Designing a minibinder against a tail assembly chaperone

The binder covers a largely helical surface of its target, a tail assembly chaperone, where aromatic and aliphatic side chains lie among polar and charged ones. All structures and binding outcomes here come from computer prediction rather than measurement.

Target sequence: MVEIIDLSTLSPTPVIVKIGNGEEIEEIDLTIVPARGTLLLSEATQRHGGWEKIPDDEMIPAIAAICGQANPKITAEWLETKLTRPQLAGLTQVVLAQAFRRWGDKKDDNEQEPSEKNR

Starting binder sequence: SWTKEEVRLLVNLLESMIGSPSVPRRIKREMLKYVTENADEIMRVLGLSEGEMKEMLRKMREKI

The two are predicted to dock like this:
């Protein structure tokens, strides 16, 4: 009898970053971040001996590679010229948090639903 | 799925950021939570014993 099955409640929680200054504001959909996009940062961390030691000319392109898949306007040039350092740091932290959420497919006790249990 | 080298690189990144004074403590705690939630997969891919994994988590927690 019911012919419509609404699976939208099974979608991942959106994570959309709005960032920029003045009229140079962009939205970056980081709901699903390809984990392989973070490998450039991981390789640079190992090569330079620590996260703190990665130079900007390697950090910025690595973040652009990830964000550019969601919003092609987010290039290394855009990140370098349109954002402040605190904005870059904040964006980087969100990117990495979202990328690591995809390690494995193991559900954590299946408690991602709202207060109502899946039923 | 993740290769061993990819997991090794990502764990190294996470350890480095958790140990960094420039990363806010709140973010370090979220990174530790993600490692904890994925510990079974990390152990499986890297071939770590439970003792080795427990020691890794302890060291990360100390750096927060």
């Amino acid at each position: 009898m019911v012919e419509i099955i609404d699976l939208s409640t099974l979608s991942p929680t959106p994570v959309i970053v709005k960032i920029g200054n003045g009229e140079e504001i962009e939205e970056i959909d980081l709901t699903i971040v390809p984990a392989r996009g973070t490998l450039l940062l991981s390789e640079a961390t190992q090569r330079h001996g620590g996260w703190e030691k990665i130079p900007d000319d390697e950090m910025i392109p690595a973040i652009a590679a990830i964000c550019g898949q969601a919003n092609p306007k987010i290039t290394a040039e855009w990140l370098e010229t349109k954002l402040t350092r605190p904005q870059l740091a904040g964006l980087t932290q969100v990117v990495l948090a979202q990328a690591f959420r995809r390690w494995g497919d193991k559900k954590d006790d299946n408690e991602q639903e709202p207060s109502e249990k899946n039923r | 799925s993740w290769t061993k080298e990819e997991v090794r690189l990502l764990v190294n990144l996470l350890e480095s950021m958790i140990g960094s004074p420039s990363v806010p403590r709140r973010i370090k705690r979220e990174m530790l939570k993600y490692v904890t939630e994925n510990a079974d997969e990390i152990m499986r891919v890297l071939g770590l014993s439970e003792g080795e994994m427990k020691e890794m988590l302890r060291k990360m927690r100390e750096k927060i």

The binder's first helix lays Leu9, Leu10, Leu13, Leu14 and Met17 along a stretch that includes the target's Trp51, Phe100 and Trp103. A loop passes the target's Glu52, and the second helix runs back toward Trp103. Each mutant is built on the best design so far, the incumbent, and compared with it. Replacements are always in the binder.

Here is what methionine in place of Leu10, glutamine in place of Glu30 and leucine in place of Met31 do together: they raise predicted affinity. Met10 keeps leucine's contacts with the target's Phe100 and Trp103 and also reaches Thr38 and Leu96. On the second helix, Gln30 and Leu31 both meet the target's Gln93. Although binder Glu6 loses its salt bridge to target Arg36, this mutant becomes the incumbent.

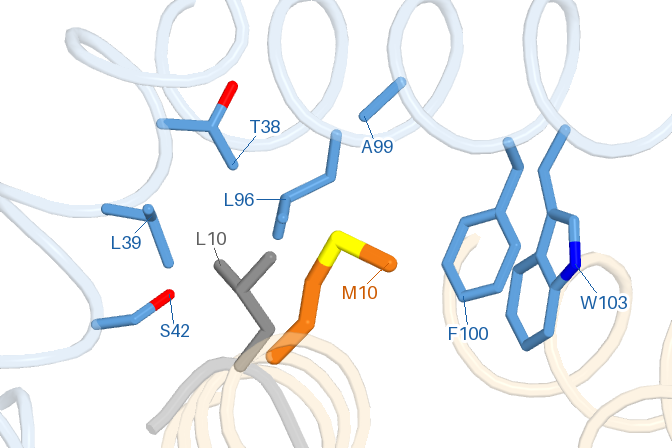
Methionine (new, orange) in place of Leu10 (old, gray), with target residues in blue, including Thr38, Leu96, Phe100 and Trp103. Each close-up shows one of several predicted models, with close polar atoms joined by dashes; the text goes by what most predictions agree on, which may be fewer bonds.

With serine in place of Pro21, the binder is predicted to hold the target less tightly. This loop proline rests against the target's Glu52, whereas serine finds no lasting partner. Proline's rigid ring may also help shape the loop.

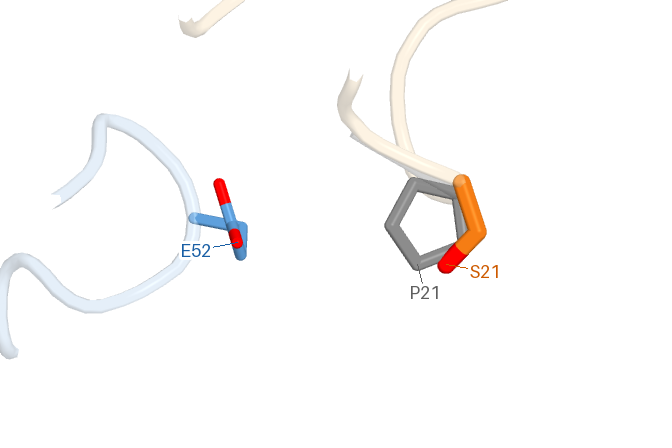
Serine in place of Pro21, beside target Glu52.

The short version for valine in place of Leu9: much worse predicted binding. Leucine lies against the target's Ser42 and Gln46, and the mutant cannot be placed reliably. Valine's shorter reach and poorer fit to a helix could both matter.

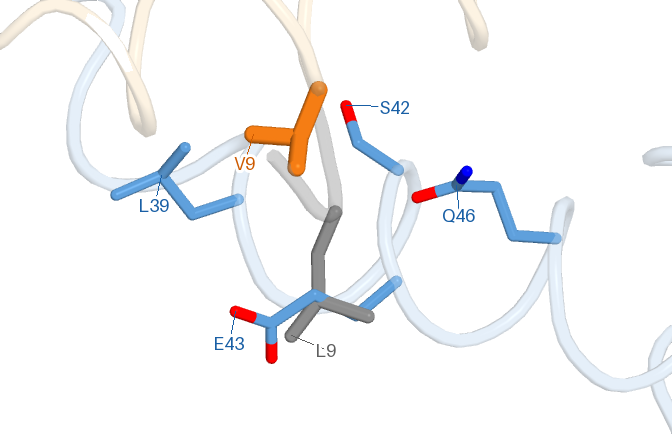
Valine in place of Leu9, near target Ser42, Glu43 and Gln46.

Threonine in place of Pro21 sharply lowers predicted affinity. It trades proline's packing against the target's Glu52 for a hydrogen bond to that residue. Since serine also loses, the loop probably benefits more from proline's constraint than from a hydroxyl.

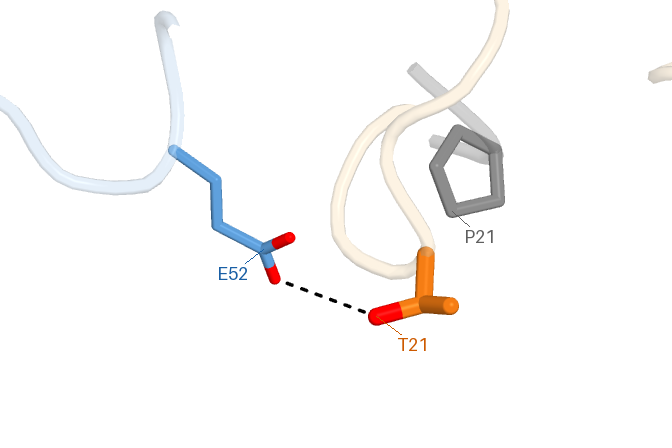
Threonine in place of Pro21, beside target Glu52.

With aspartate in place of Asn12, the modelled binder appears to bind far less tightly. This first-helix asparagine only grazes the target's Thr45 and Gln46, yet the mutant has no dependable position. Such slight contacts do not explain the loss, though the new charge may contribute.

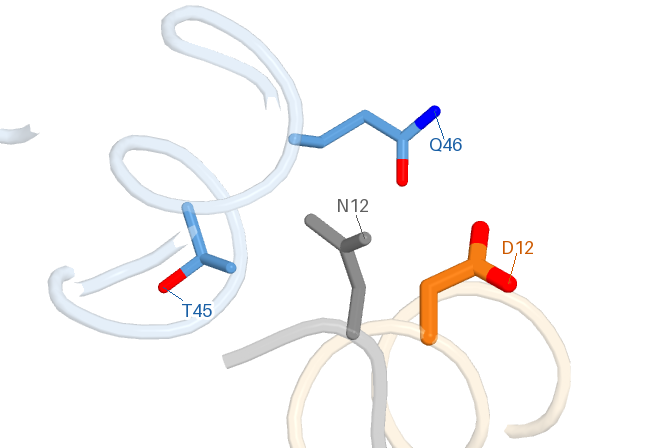
Aspartate in place of Asn12, near target Thr45 and Gln46.

The short version for phenylalanine in place of Trp2: much better predicted binding, and a new incumbent. Near the binder's amino terminus, the smaller ring keeps the target's Ala35 and Trp103 and exchanges Ala99 for Arg36. The binder shifts, its Ser1 backbone hydrogen-bonds to that arginine, and its Glu6 regains the salt bridge. Less bulk plausibly lets this end settle better.

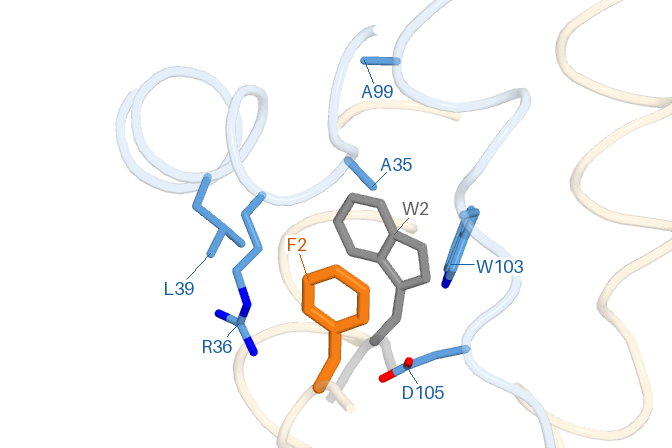
Phenylalanine in place of Trp2, near target Ala35, Arg36 and Trp103.

Here is what glutamine in place of Leu9, alanine in place of Gln30 and phenylalanine in place of Tyr34 do: they greatly lower predicted affinity. In the incumbent, Leu9 meets the target's Ser42, Glu43 and Gln46, Gln30 brushes its Ala97, and Tyr34 covers its Phe100 and Arg101. No convincing complex emerges. The earlier valine result makes position 9 a suspect, but the effects cannot be separated.

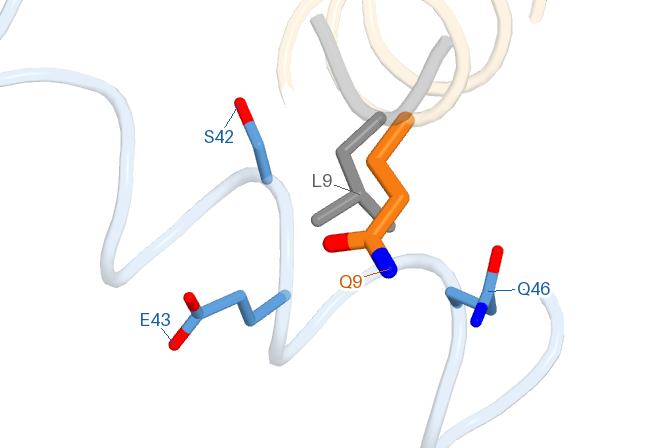
Glutamine in place of Leu9, overlaid on the incumbent's pose, near target Ser42, Glu43 and Gln46.

With leucine back in place of Met10, the binder is expected to bind far less tightly. Methionine nestles against the target's Leu39, Phe100 and Trp103, while leucine only skims Thr38, Ser42 and Leu96. The binder shifts, and its Ser1 and Phe2 lose target Arg36. This reversal isolates methionine's value in the present design, probably a matter of its longer, flexible chain.

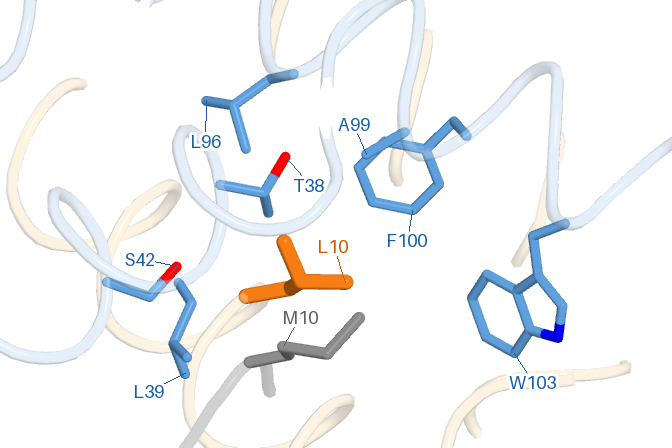
Leucine in place of Met10, near target Leu39, Phe100 and Trp103.

The short version for serine in place of Leu13, phenylalanine in place of Leu14 and histidine in place of Ser22: much worse predicted binding, with no reliable placement. Leu13 normally sits among the target's Leu41, Ser42, Thr45, Trp51 and Phe100. Leu14 meets target Phe100 and Trp103, and the Ser22 backbone bonds to target Gln93. A small polar serine could leave the Leu13 pocket unfilled, although it is not tested alone.

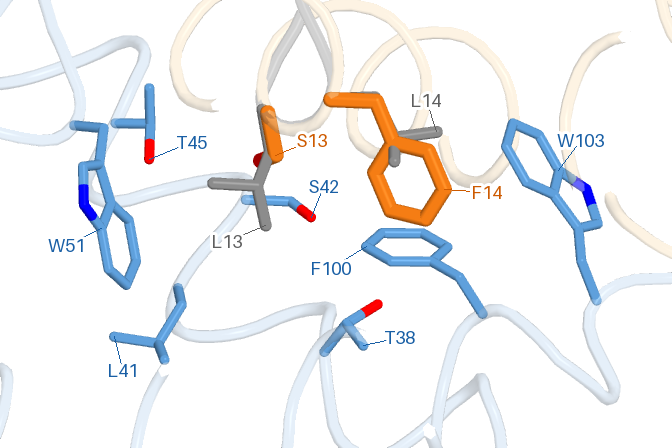
Serine in place of Leu13 and phenylalanine in place of Leu14, overlaid on the incumbent's pose, near target Trp51, Phe100 and Trp103.

Glutamine in place of Phe2 lowers predicted affinity steeply. Without the ring against the target's Ala35, Arg36 and Trp103, the binder's position becomes uncertain. Both aromatics support a defined complex, suggesting that this site needs nonpolar surface.

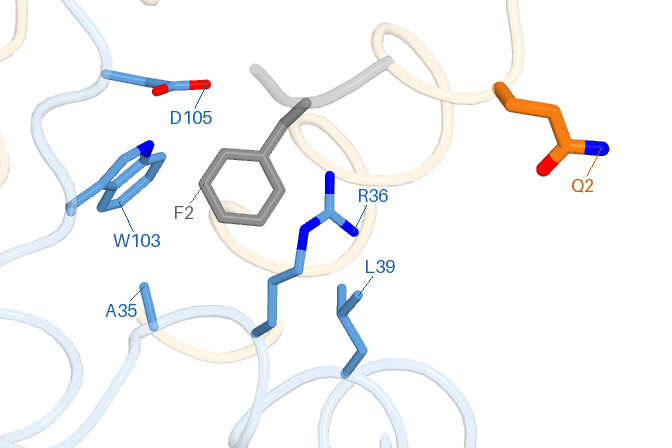
Glutamine in place of Phe2, overlaid on the incumbent's pose, near target Ala35, Arg36 and Trp103.

With methionine in place of Leu14 and alanine in place of Tyr34, the modelled binder appears to bind more tightly. Met14 retains the target's Phe100 and Trp103, while Ala34 keeps Phe100 and gives up Arg101. Binder Val7, Leu13 and Met17 gain contacts with target Trp103, Leu96 and Gln93 respectively, so the first helix may seat better. Both replacements enter the incumbent, their separate contributions unknown.

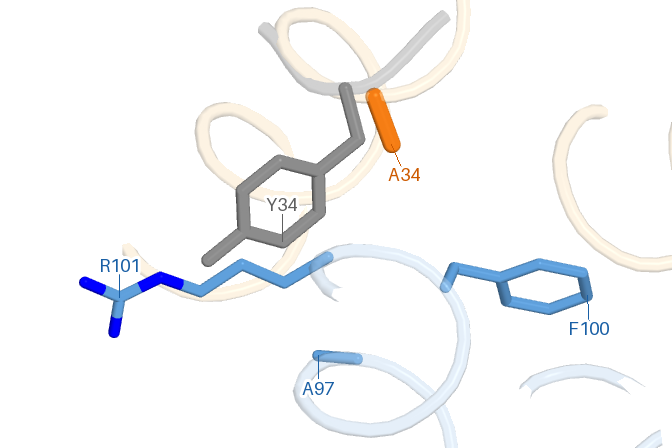
Alanine in place of Tyr34, near target Ala97, Phe100 and Arg101.

The short version for aspartate in place of Gln30 and phenylalanine in place of Ile42: much worse predicted binding. Position 30 nearly loses the target's Ala97. Farther along the second helix, Phe42 still touches target Trp103, but that tryptophan loses its packing with binder Met14 and its hydrogen bond with binder Glu41. Crowding by the ring or aspartate's poor helix preference could be responsible.

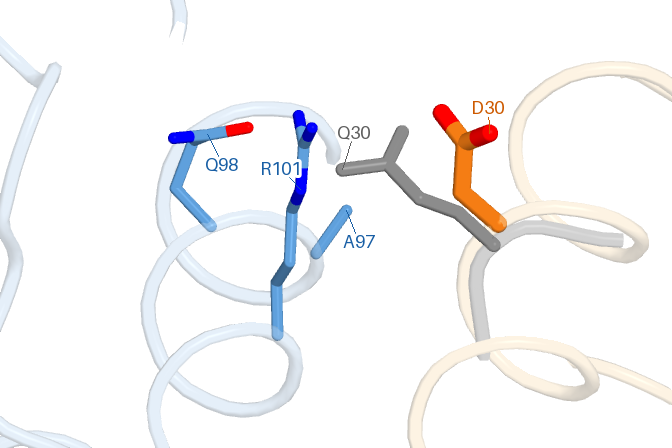
Aspartate in place of Gln30, near target Ala97, Gln98 and Arg101.

Here is what alanine in place of Met14 does: it lowers predicted affinity. Alanine touches the target's Phe100 but no longer Trp103, which also loses its hydrogen bond with binder Glu41. Leucine and methionine can each span both rings, so length seems useful here.

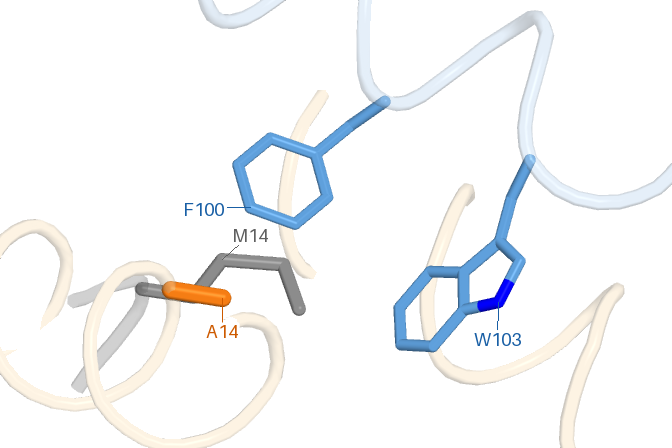
Alanine in place of Met14, beside target Phe100 and Trp103.

With valine in place of Ala34, the binder is predicted to bind about as tightly. Valine keeps the target's Phe100 and adds Arg101, but the extra contact brings no clear benefit, and the incumbent keeps alanine.

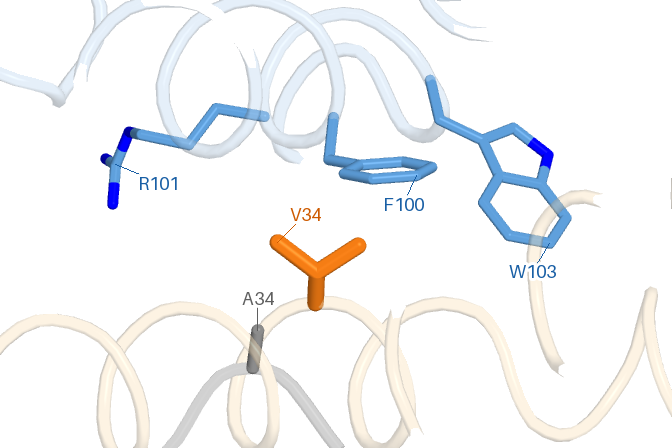
Valine in place of Ala34, near target Phe100, Arg101 and Trp103.

The short version for asparagine in place of Met10 and isoleucine in place of Met17: much worse predicted binding. Asn10 keeps the target's Phe100 and Trp103 and hydrogen-bonds to Ser42, but loses Leu39. Ile17 keeps the target's Trp51 and Leu96 but loses Gln93. The new polar bond apparently cannot offset the combined losses.

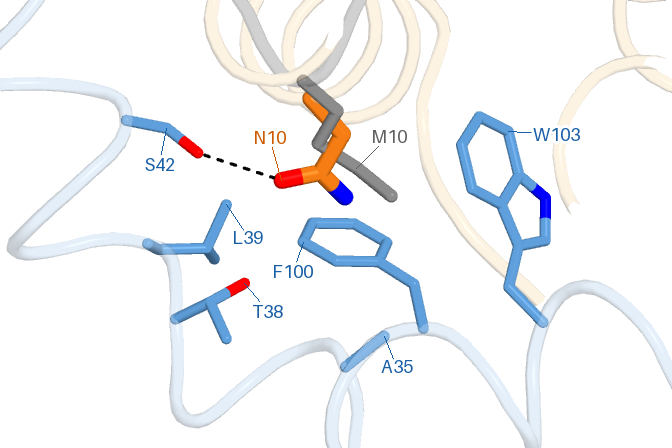
Asparagine in place of Met10, near target Leu39, Ser42, Phe100 and Trp103.

Together, leucine in place of Glu5, glutamate in place of Leu13 and alanine in place of Val23 greatly lower predicted affinity, leaving no trustworthy arrangement. In the incumbent, Glu5 hardly reaches target Gln46, and the loop's Val23 leans on target Gln93. The likeliest cost is putting a charge into the largely nonpolar pocket around Leu13.

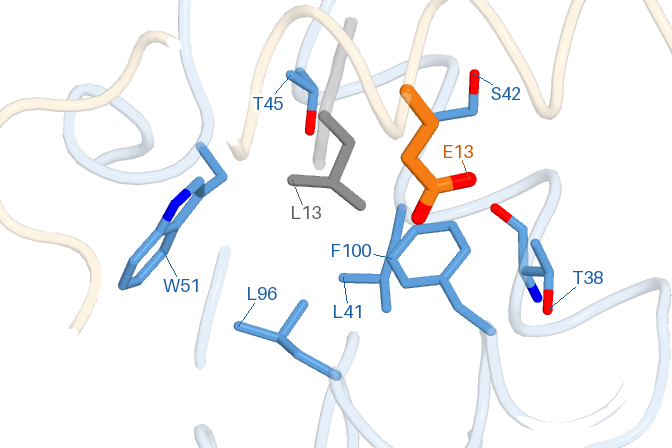
Glutamate in place of Leu13, near target Leu41, Trp51, Leu96 and Phe100.

With serine in place of Met10 and methionine in place of Leu13, the binder is expected to bind far less tightly. Ser10 gains a hydrogen bond to the target's Trp103 but loses Leu39, while Met13 keeps leucine's partners except target Leu41. Either gap in the packing might account for the decline.

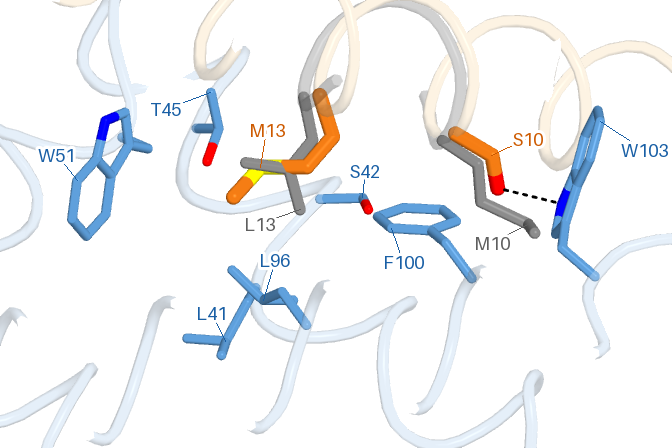
Serine in place of Met10 and methionine in place of Leu13, near target Leu41, Trp51, Phe100 and Trp103.

The short version for tryptophan in place of Val7, histidine in place of Leu13 and leucine in place of Pro24: much worse predicted binding, without a credible complex. Beforehand, Val7 touches target Trp103 and Pro24 just brushes target Gln93. A polar ring may suit the Leu13 pocket poorly, though added bulk or a loosened loop could also contribute.

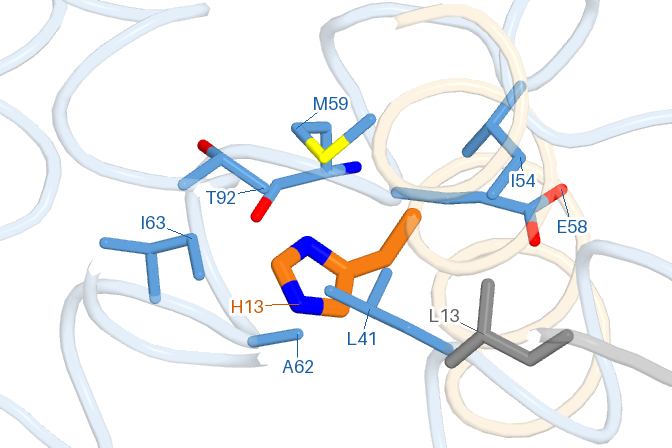
Histidine in place of Leu13, overlaid on the incumbent's pose, with target Leu41, Ile54, Met59 and Thr92.

Here is what isoleucine in place of Glu6, methionine in place of Val7 and tyrosine in place of Met17 do: they sharply lower predicted affinity, and the placement becomes unreliable. Isoleucine cannot form the salt bridge to target Arg36, methionine needs more room beside target Trp103, and tyrosine may crowd target Trp51 and Leu96. Any of these could matter.

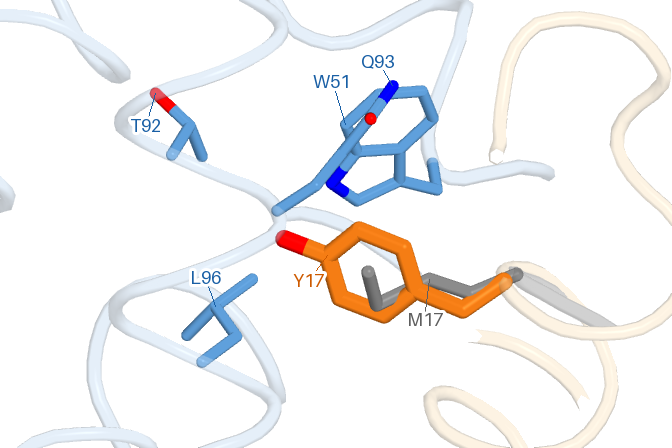
Tyrosine in place of Met17, overlaid on the incumbent's pose, near target Trp51, Gln93 and Leu96.

The best design overall carries the replacements Phe2, Met10, Met14, Gln30, Leu31 and Ala34. It is predicted to bind far better than the starting binder, through a confidently modelled interface.

Final binder sequence: SFTKEEVRLMVNLMESMIGSPSVPRRIKRQLLKAVTENADEIMRVLGLSEGEMKEMLRKMREKI

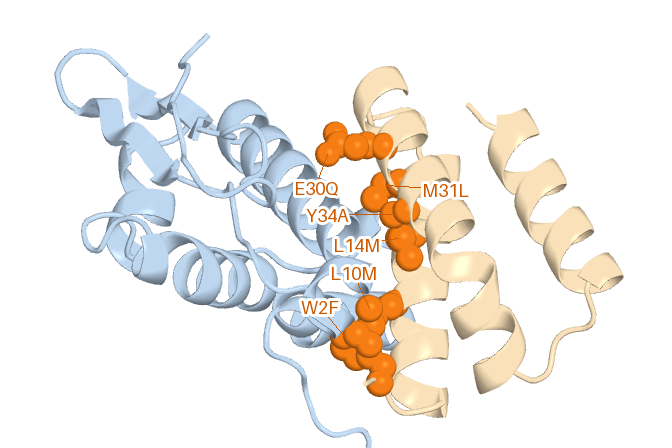
The final complex, with the target pale blue, the binder pale orange and side chains that differ from the start as orange spheres.

The predictions favor a nonpolar first-helix face: Leu9 against the target's Ser42 and Gln46, Leu13 and Met17 beside its Trp51 and Leu96, and long, flexible side chains at binder positions 10 and 14 over its Phe100 and Trp103. They favor phenylalanine at position 2, accompanied by Glu6 pairing with target Arg36, and proline at loop position 21. On the second helix, alanine or valine suffices at position 34. They disfavor shortening positions 9 or 14, leucine at 10, glutamine at 2 and aspartate at 12. Polar side chains at 10 and 13 also look best avoided, though that evidence comes only from combined replacements.